# Fitting an antibody to the helices and loops of a response regulator

How does an antibody hold a surface where greasy side chains sit among charges, hydroxyls and exposed backbone? Covering the hydrocarbon is favorable, but every polar group stripped of water needs a new partner. That was the problem posed by this site on a response regulator from Paraburkholderia.

The target sequence was: MREKSVRTKTVCVIDDELAIRQSTMAMARSLGYHAYAFACAEDFLTSGVPERIDCLVCDIQMSGMSGTALLSHMRTLGEVVPFIFVSGHVTAHDHLVISRYDAPLLEKPIEPDELAALLVTILGTP

The starting antibody Fv, with its heavy and light variable domains, was: VH: QVQLQQSGPRLVRPSQTLSLTCAISGDSISNVYAFWSWIRQSPSRGLEWLGRTVYGRRWRNDYAVSVKSRITVNPDTSRNQFTLQLNSVTPEDTALYYCARLIFVDDISGFDYWGQGTLVTVSS VL: QSALTQPASVSGSPGQSITISCTGTSSDIGGSWLVSWYQQHPDKAPKVLLYDVSERASGVSSRFSGSKSGNTASLTISGLQAEDQADYHCSSFDRSGRAVFGGGTKLTVL

Computed backbone of the complex, before any changes:
Amino acid sequence: MREKSVRTKTVCVIDDELAIRQSTMAMARSLGYHAYAFACAEDFLTSGVPERIDCLVCDIQMSGMSGTALLSHMRTLGEVVPFIFVSGHVTAHDHLVISRYDAPLLEKPIEPDELAALLVTILGTP
Amino acid sequence: QVQLQQSGPRLVRPSQTLSLTCAISGDSISNVYAFWSWIRQSPSRGLEWLGRTVYGRRWRNDYAVSVKSRITVNPDTSRNQFTLQLNSVTPEDTALYYCARLIFVDDISGFDYWGQGTLVTVSS
Amino acid sequence: QSALTQPASVSGSPGQSITISCTGTSSDIGGSWLVSWYQQHPDKAPKVLLYDVSERASGVSSRFSGSKSGNTASLTISGLQAEDQADYHCSSFDRSGRAVFGGGTKLTVL
Repeated sequence: MREKSVRTKTVCVIDDELAIRQSTMAMARSLGYHAYAFACAEDFLTSGVPERIDCLVCDIQMSGMSGTALLSHMRTLGEVVPFIFVSGHVTAHDHLVISRYDAPLLEKPIEPDELAALLVTILGTP
Repeated sequence: QVQLQQSGPRLVRPSQTLSLTCAISGDSISNVYAFWSWIRQSPSRGLEWLGRTVYGRRWRNDYAVSVKSRITVNPDTSRNQFTLQLNSVTPEDTALYYCARLIFVDDISGFDYWGQGTLVTVSS
Repeated sequence: QSALTQPASVSGSPGQSITISCTGTSSDIGGSWLVSWYQQHPDKAPKVLLYDVSERASGVSSRFSGSKSGNTASLTISGLQAEDQADYHCSSFDRSGRAVFGGGTKLTVL
């Protein structure tokens, strides 16, 4: 009896810091997901990445369009892709942002085990 | 400073196509943060969102269910403008038509700039 | 028929506070923080007052404030002034990202 194959899920990372983009993308790939990274929302919104993104790991504070503004923009496009927010340090304001957008938050530096737990919850095991 | 300037006929006969143009100055129609929208207003229905186009990987359109079978919103990047076409109009389509920018940047999340409005009458 | 319900009219005297309600469903007001309010004077296009439920647009007086509870959003105008006499419209987005508007409220300053 053959198990039905599950397609590899794609994680997209948006963060204006190169080191964070690279390390977060590497963490997602080491877990078995495809991963892409962008420095800002504009690059993501105009990109030629795969048509389907299964999860976004997105910094809250970015110039031009913040992570929460990007979520709102994507919902207005009719996109329902799950977000995981990241923040340099978690504040009371950040907790209000999470509750408003019903999206989990990670504090930087991102711990691999915390990211893995969220991704498995959202996407399932690779 | 962003300005939206509307043009188009004010009288359209039943069964014909209503066509309006919205010219943009002070912004680009290819602004990825902006949704370029058409909204109409009548005494009986108030403000009614009709549809929009937005630039991204491709131009993406969406329309109100009530008009989806009859509406097209078209961007024109060379003229920095977008148009509304509403086919098969009836007197129920008589309204004040607005174009508007829905924006998501910095401190703004809403319809921040509106055209001057065009009163379109559908009558024999 | 508008997707969001507003009272048709409201009135107040100068200096008073008034509140305009905007009631929708769990699919729009109840499920979204993209709630905005617009002021429209006669023969003018609407002008944004508030967005994201409670954030004032640039140049809007702190007399205007907003809130949301469950499926109802509210616009409050304190210290009512004659120039506040206008139509007020609420807006939100449904689950498909389509904008929806209230029927509008005519505010009369007595």

Residues are numbered sequentially along each chain, not by an antibody convention. Every structure and binding effect here was predicted by computation, and none was measured in a laboratory.

## 1. Heavy Y33R

Versus the starting design, heavy Y33R was predicted to bind far better. In CDR-H1, the tyrosine had rested against target M65. Arginine kept that contact and also reached target E42, forming a salt bridge. It plausibly suited both neighbors, offering a hydrocarbon stem to the methionine and a positive tip to the glutamate.

Elsewhere, heavy D106 and D107 gained hydrogen bonds to target S66, while heavy R52 lost its bond to the backbone of target T76. This mutant became the current lead.

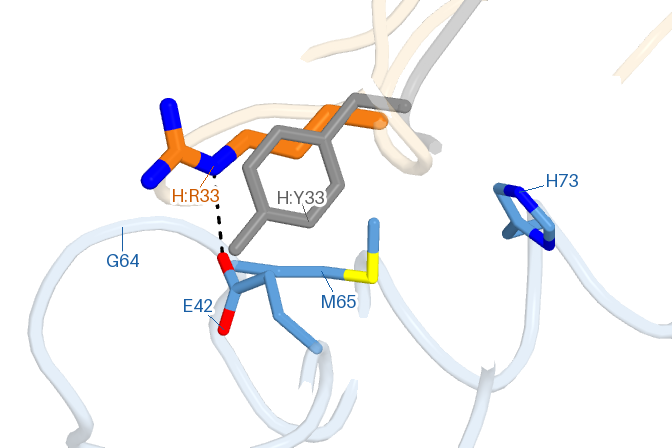
Heavy Y33R is shown with target E42, G64, M65 and H73, with the old side chain gray, the new one orange and target residues blue. Each close-up shows one of several predicted models, with close polar atoms joined by dashes; the text follows the consensus of the predictions, so the two can differ.

## 2. Heavy D106N

Engineered into the current lead, heavy D106N preserved predicted binding. This CDR-H3 residue hydrogen-bonded to target G64 and S66 through its backbone both before and after, which may be why removing the side chain's charge mattered so little. The lead stayed as it was.

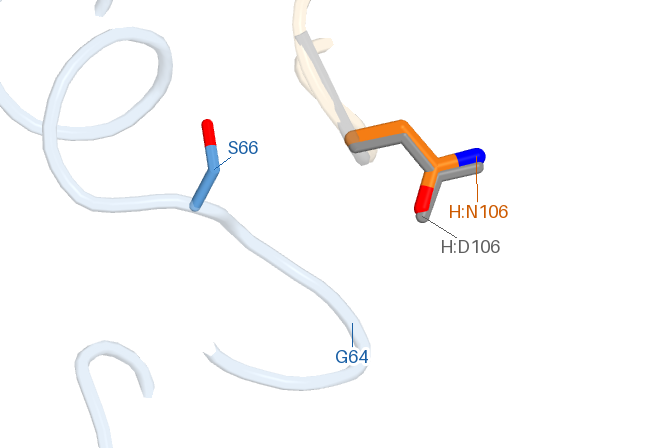
Heavy D106N is shown with target G64 and S66.

## 3. Heavy F104L

With heavy F104L, the binder fell far short of the current lead in the prediction. The CDR-H3 phenylalanine had lain across target S72, H73 and T76, on one helix. Leucine is also hydrophobic, but smaller and without a flat face. The mutant could not be placed reliably on the target, so poorer packing remained only a guess. Phenylalanine stayed.

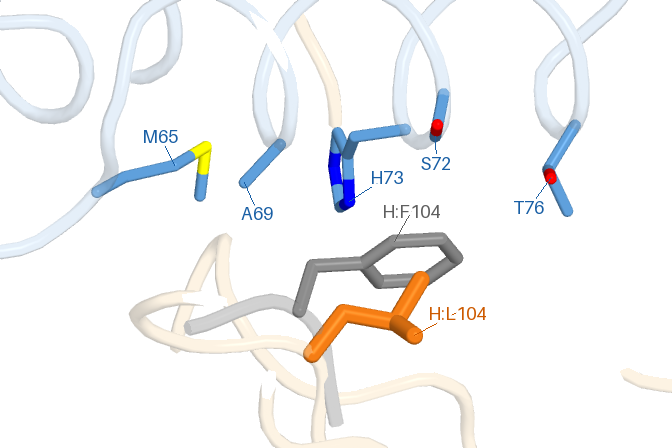
Heavy F104L is shown with target M65, A69, S72, H73 and T76.

## 4. Light W33E

Following light W33E, the target was expected to be bound less well than by the current lead. The CDR-L1 tryptophan had leaned against target R100. Glutamate still touched that arginine and even formed a salt bridge with it. Apparently an ion pair, competing with water, was worth less here than a broad aromatic surface. The mutation was dropped.

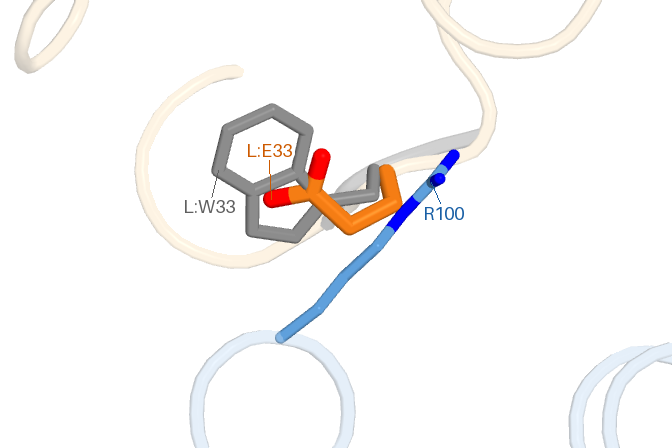
Light W33E is shown with target R100.

## 5. Heavy G56A

In modelled binding, the heavy G56A mutant was improved. The CDR-H2 glycine had only grazed target L45 and T46, whereas alanine set its methyl against target L77. Next door, heavy R57 gained contacts with target F44, L45 and I53. The methyl may have filled a small hydrophobic gap while restraining a flexible loop. This became the current lead.

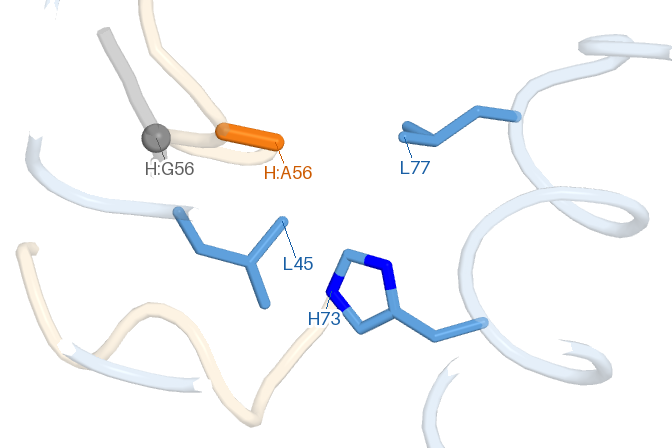
Heavy G56A is shown with target L45, H73 and L77.

## 6. Heavy R52L + heavy D106N + light W33D

According to the prediction, heavy R52L + heavy D106N + light W33D made the binder far worse at holding the target. Leucine in CDR-H2 could not replace arginine's hydrogen bond to the backbone of target T76. Light D33 lost touch with target R100, and heavy N106 kept its bond to target G64 but not those to S66.

Since heavy D106N had been neutral alone, suspicion fell on its companions, though neither was isolated. None was kept.

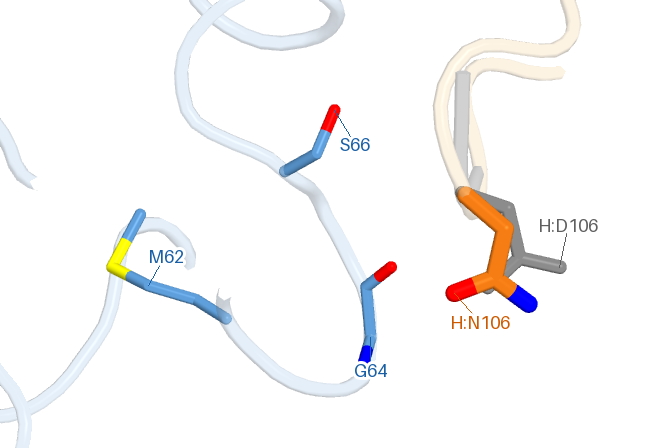
Heavy D106N is shown with target M62, G64 and S66.

## 7. Light F93Q

Compared with the current lead, light F93Q was computed to bind worse. The CDR-L3 ring had covered target T76, while glutamine found no lasting partner. The pose shifted: heavy R57 gained a hydrogen bond to the backbone of target F44, but CDR-H1 lost contacts with target M65, H73 and T76. A nonpolar side chain here seemed to help seat the antibody, and the lead was unchanged.

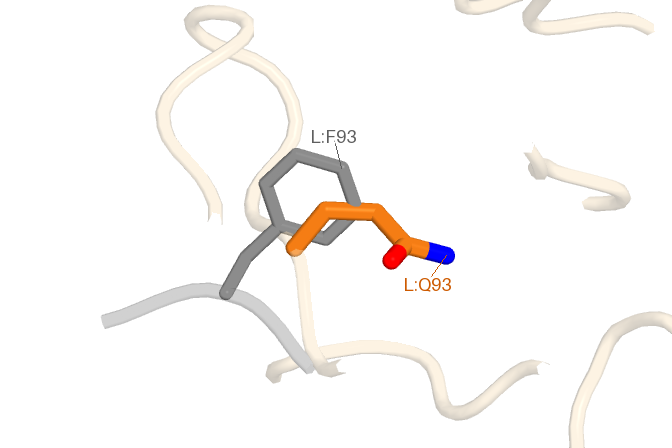
Light F93Q is shown with the old binder laid onto the new pose and no target residue close enough to draw.

## 8. Heavy V105S + heavy D106N + light G31Y

Introduced together, heavy V105S + heavy D106N + light G31Y tightened predicted binding. Heavy N106 now nestled against target G64 and M65 and hydrogen-bonded to the backbone of target M62 and S66, keeping its backbone bond to G64. An amide suits exposed backbone because it can both donate and accept hydrogen bonds.

Heavy S105 merely brushed target G64 and A69, and light Y31, in CDR-L1, just reached target R75. No single mutation could take the credit, especially as heavy D106N alone had made no difference. All three entered the current lead.

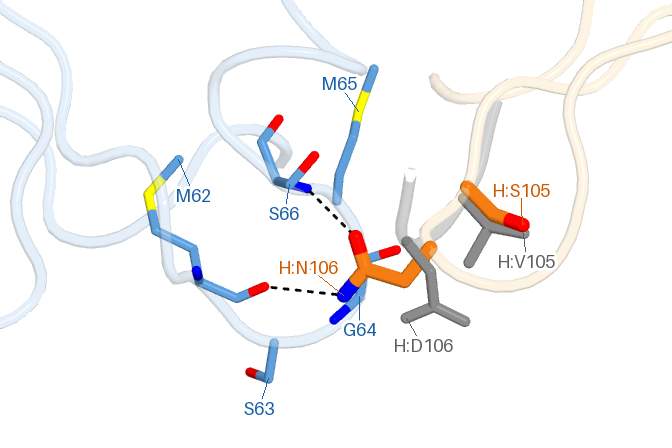
Heavy D106N and heavy V105S are shown with target M62, S63, G64, M65 and S66.

## 9. Light F93I

With light F93I, the modelled binder performed like the current lead. Isoleucine maintained the contact with target T76 that glutamine had lost. Together, those mutants suggested that this position needed hydrophobic bulk, with or without a ring. The lead kept phenylalanine.

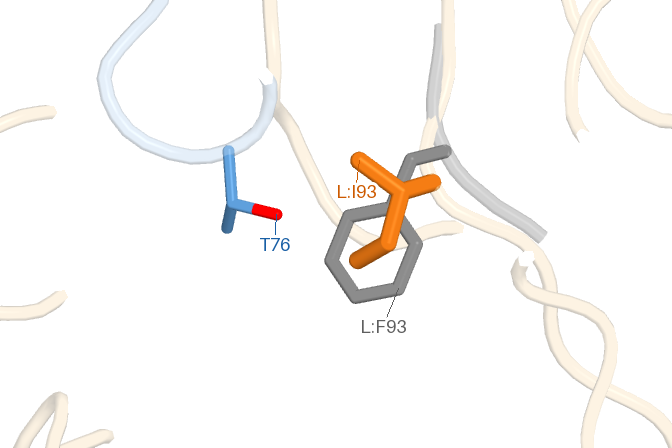
Light F93I is shown with target T76.

## 10. Heavy N106V

After heavy N106V, the target was predicted to be held as well as by the current lead. Valine gave up the side-chain hydrogen bonds to target M62 and S66, but retained the backbone bond to G64 and lay along G64, M65 and S66. Either packing compensated, or the amide's bonds had contributed little. Valine was not adopted.

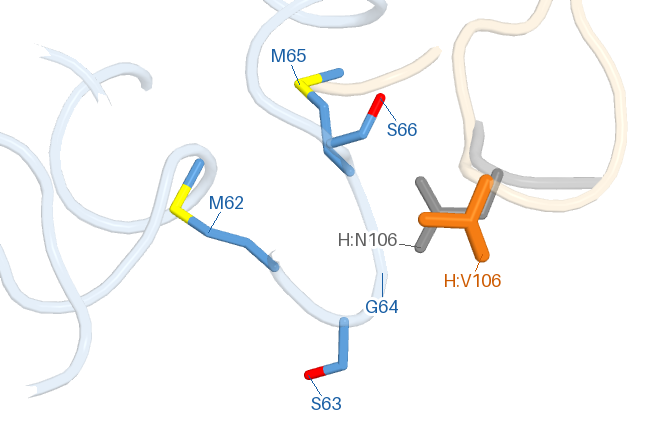
Heavy N106V is shown with target M62, S63, G64, M65 and S66.

## 11. Heavy N106D + light W33D + light S96D

In computed binding, the heavy N106D + light W33D + light S96D mutant was impaired. Heavy D106 only skimmed target G64 and S66, without the former hydrogen bonds. Light D33 formed a salt bridge with target R100 but lost tryptophan's contact with Y101. Light position 96, in CDR-L3, remained on the fringe.

Carboxylates are costly to dehydrate, and the result echoed light W33E, but the blame could not be divided. The set was discarded.

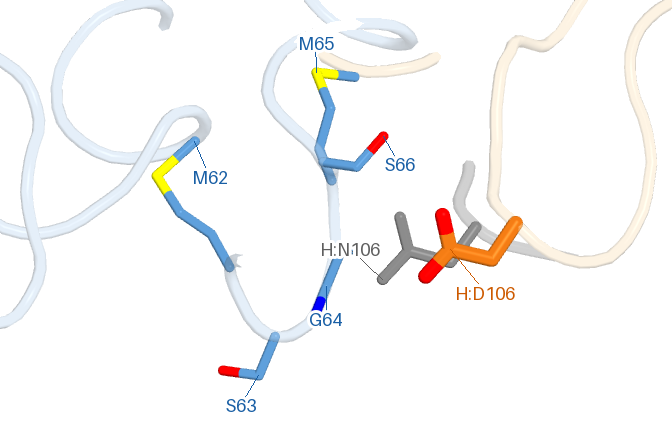
Heavy N106D is shown with target M62, S63, G64, M65 and S66.

## 12. Heavy Y55F

By the prediction, heavy Y55F left the binder no better or worse at holding the target. Either ring at this CDR-H2 position made only glancing contact with target L45 and T46, so the hydroxyl appeared to do little at the interface. Tyrosine remained.

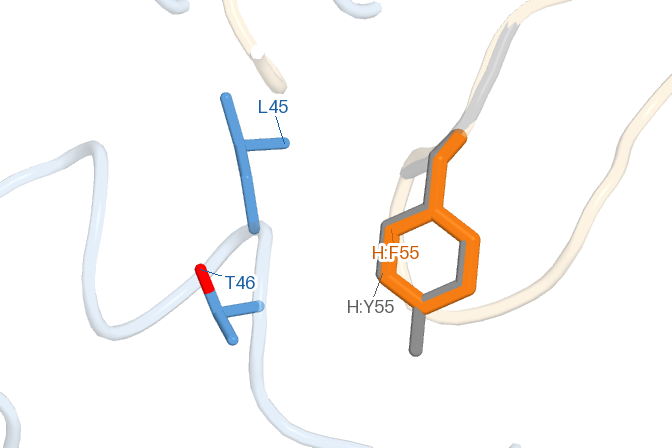
Heavy Y55F is shown with target L45 and T46.

## 13. Heavy V32I

Against the current lead, heavy V32I was predicted to bind worse. The CDR-H1 valine had fitted against target E42, L45 and T46, with its backbone hydrogen-bonded to target H73. Isoleucine kept the packing but lost that bond, and contacts shifted in all the heavy-chain CDRs. The extra carbon may have crowded a snug site. Valine was retained.

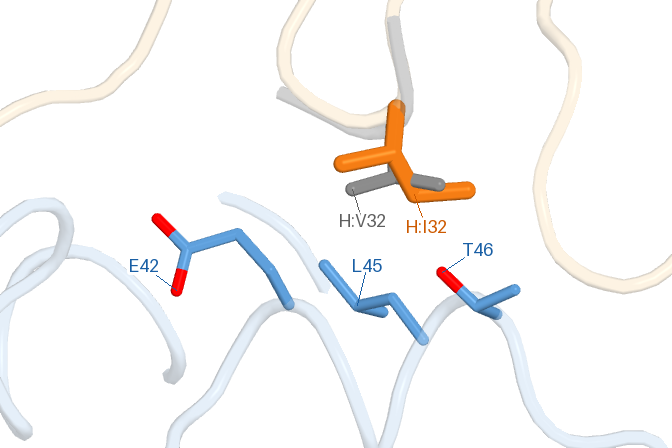
Heavy V32I is shown with target E42, L45 and T46.

## 14. Heavy V32T

Built into the current lead, heavy V32T loosened modelled binding. Threonine kept the backbone bond to target H73 and still met L45 and T46, but no longer E42. Heavy R57 also lost its packing against target F44 and S47. Threonine is nearly valine's shape, with a hydroxyl replacing a methyl, so this site seemed sensitive to polarity as well as size. The lead stood.

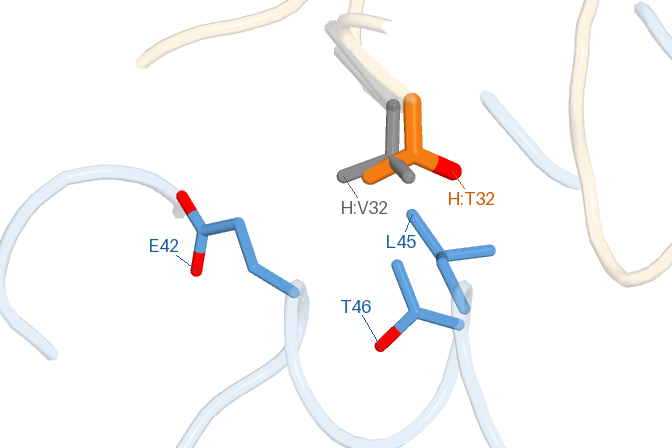
Heavy V32T is shown with target E42, L45 and T46.

## 15. Heavy R57W

Carrying heavy R57W, the binder matched the current lead in the computation. The CDR-H2 arginine had stretched across target F44, L45, S47 and I53 and hydrogen-bonded to the backbone of P50. Tryptophan contacted target F44, L45 and M74 and bonded to the backbone of F44 instead.

Both kept the main-chain pairing with target L45, and one large side chain apparently substituted for the other. Arginine stayed.

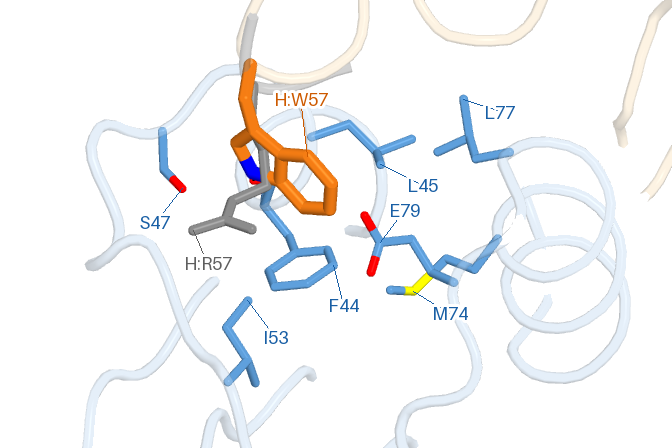
Heavy R57W is shown with target F44, L45, S47, I53, M74, L77 and E79.

## 16. Heavy F104Q

Following heavy F104Q, the target was expected to be bound far less well than by the current lead. Glutamine hydrogen-bonded to target H73 and T76, but gave up the ring's packing against S72 and H73. Other contacts with target E42, M62 and L77 also disappeared.

With both leucine and glutamine faring so badly, the likely requirement was the ring's broad, flat surface. The mutation was dropped.

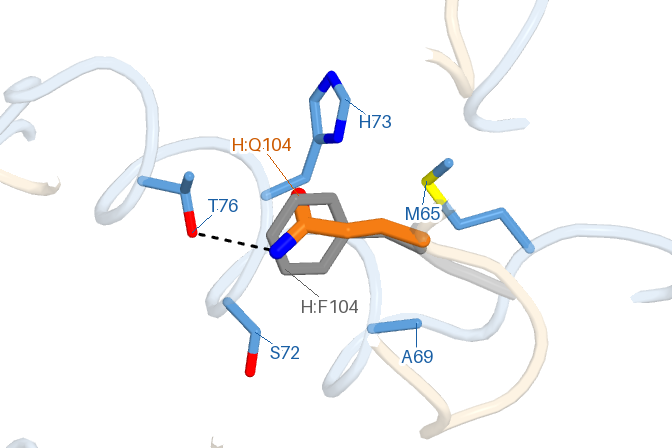
Heavy F104Q is shown with target M65, A69, S72, H73 and T76.

## 17. Heavy V32K + heavy R57Q + light D52T

In predicted binding, the heavy V32K + heavy R57Q + light D52T mutant was severely impaired. Heavy K32 retained valine's contacts, though it put length and charge where subtler changes had already hurt. Heavy Q57 still engaged target F44 and L45 but lost S47, P50 and I53. Light position 52, in CDR-L2, had no persistent partner before or after.

Elsewhere, hydrogen bonds to target T76 and M62 were lost, and others to S66 appeared. The cause could not be pinned on one mutation, and none was carried forward.

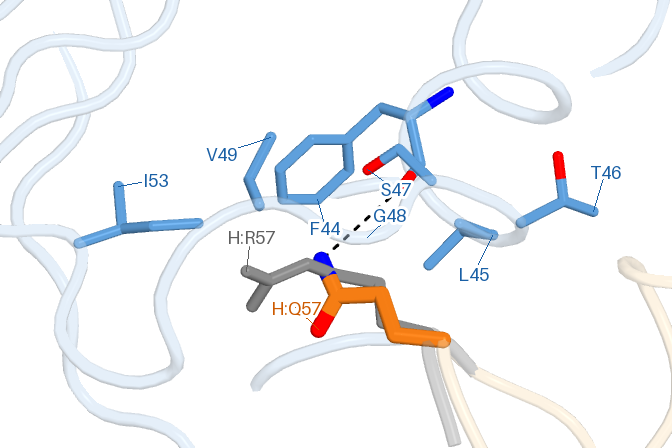
Heavy R57Q is shown with target F44, L45, T46, S47, G48, V49 and I53.

## The overall lead and the target's preferences

The best design was mutant 8, carrying heavy Y33R + heavy G56A + heavy V105S + heavy D106N + light G31Y. It was predicted to bind far better than the start, with a confidently modelled interface.

Its sequence was: VH: QVQLQQSGPRLVRPSQTLSLTCAISGDSISNVRAFWSWIRQSPSRGLEWLGRTVYARRWRNDYAVSVKSRITVNPDTSRNQFTLQLNSVTPEDTALYYCARLIFSNDISGFDYWGQGTLVTVSS VL: QSALTQPASVSGSPGQSITISCTGTSSDIGYSWLVSWYQQHPDKAPKVLLYDVSERASGVSSRFSGSKSGNTASLTISGLQAEDQADYHCSSFDRSGRAVFGGGTKLTVL

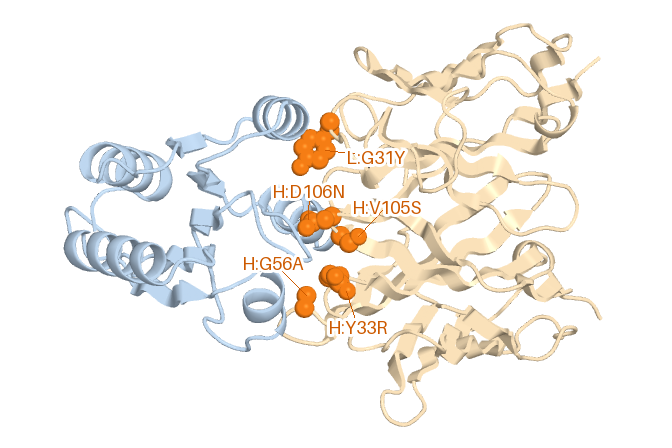
The whole final complex is shown with the target pale blue, the binder pale orange and side chains that differ from the start as orange spheres.

On the target helix bearing S72, H73, T76 and L77, the predictions favored well-fitted nonpolar cover: an aromatic ring at heavy 104, a methyl at heavy 56, and phenylalanine or isoleucine at light 93. Heavy F35, R52 and R60 and light L34 also met this helix, but were never varied alone. Around target E42, the predictions favored a compact, nonpolar valine at heavy 32 and an arginine at heavy 33. Against target R100, they preferred tryptophan at light 33.

There was more freedom at peripheral heavy 55, and at heavy 57 and 106, where the binder's backbone made hydrogen bonds. The changes to avoid, by these predictions, were removing the ring at heavy 104, adding bulk or polarity at heavy 32, making light 93 polar, and placing an acid at light 33. A new salt bridge was favored where it came with the existing packing intact, but new polar bonds did not make up for the aromatic surfaces at heavy 104 and light 33.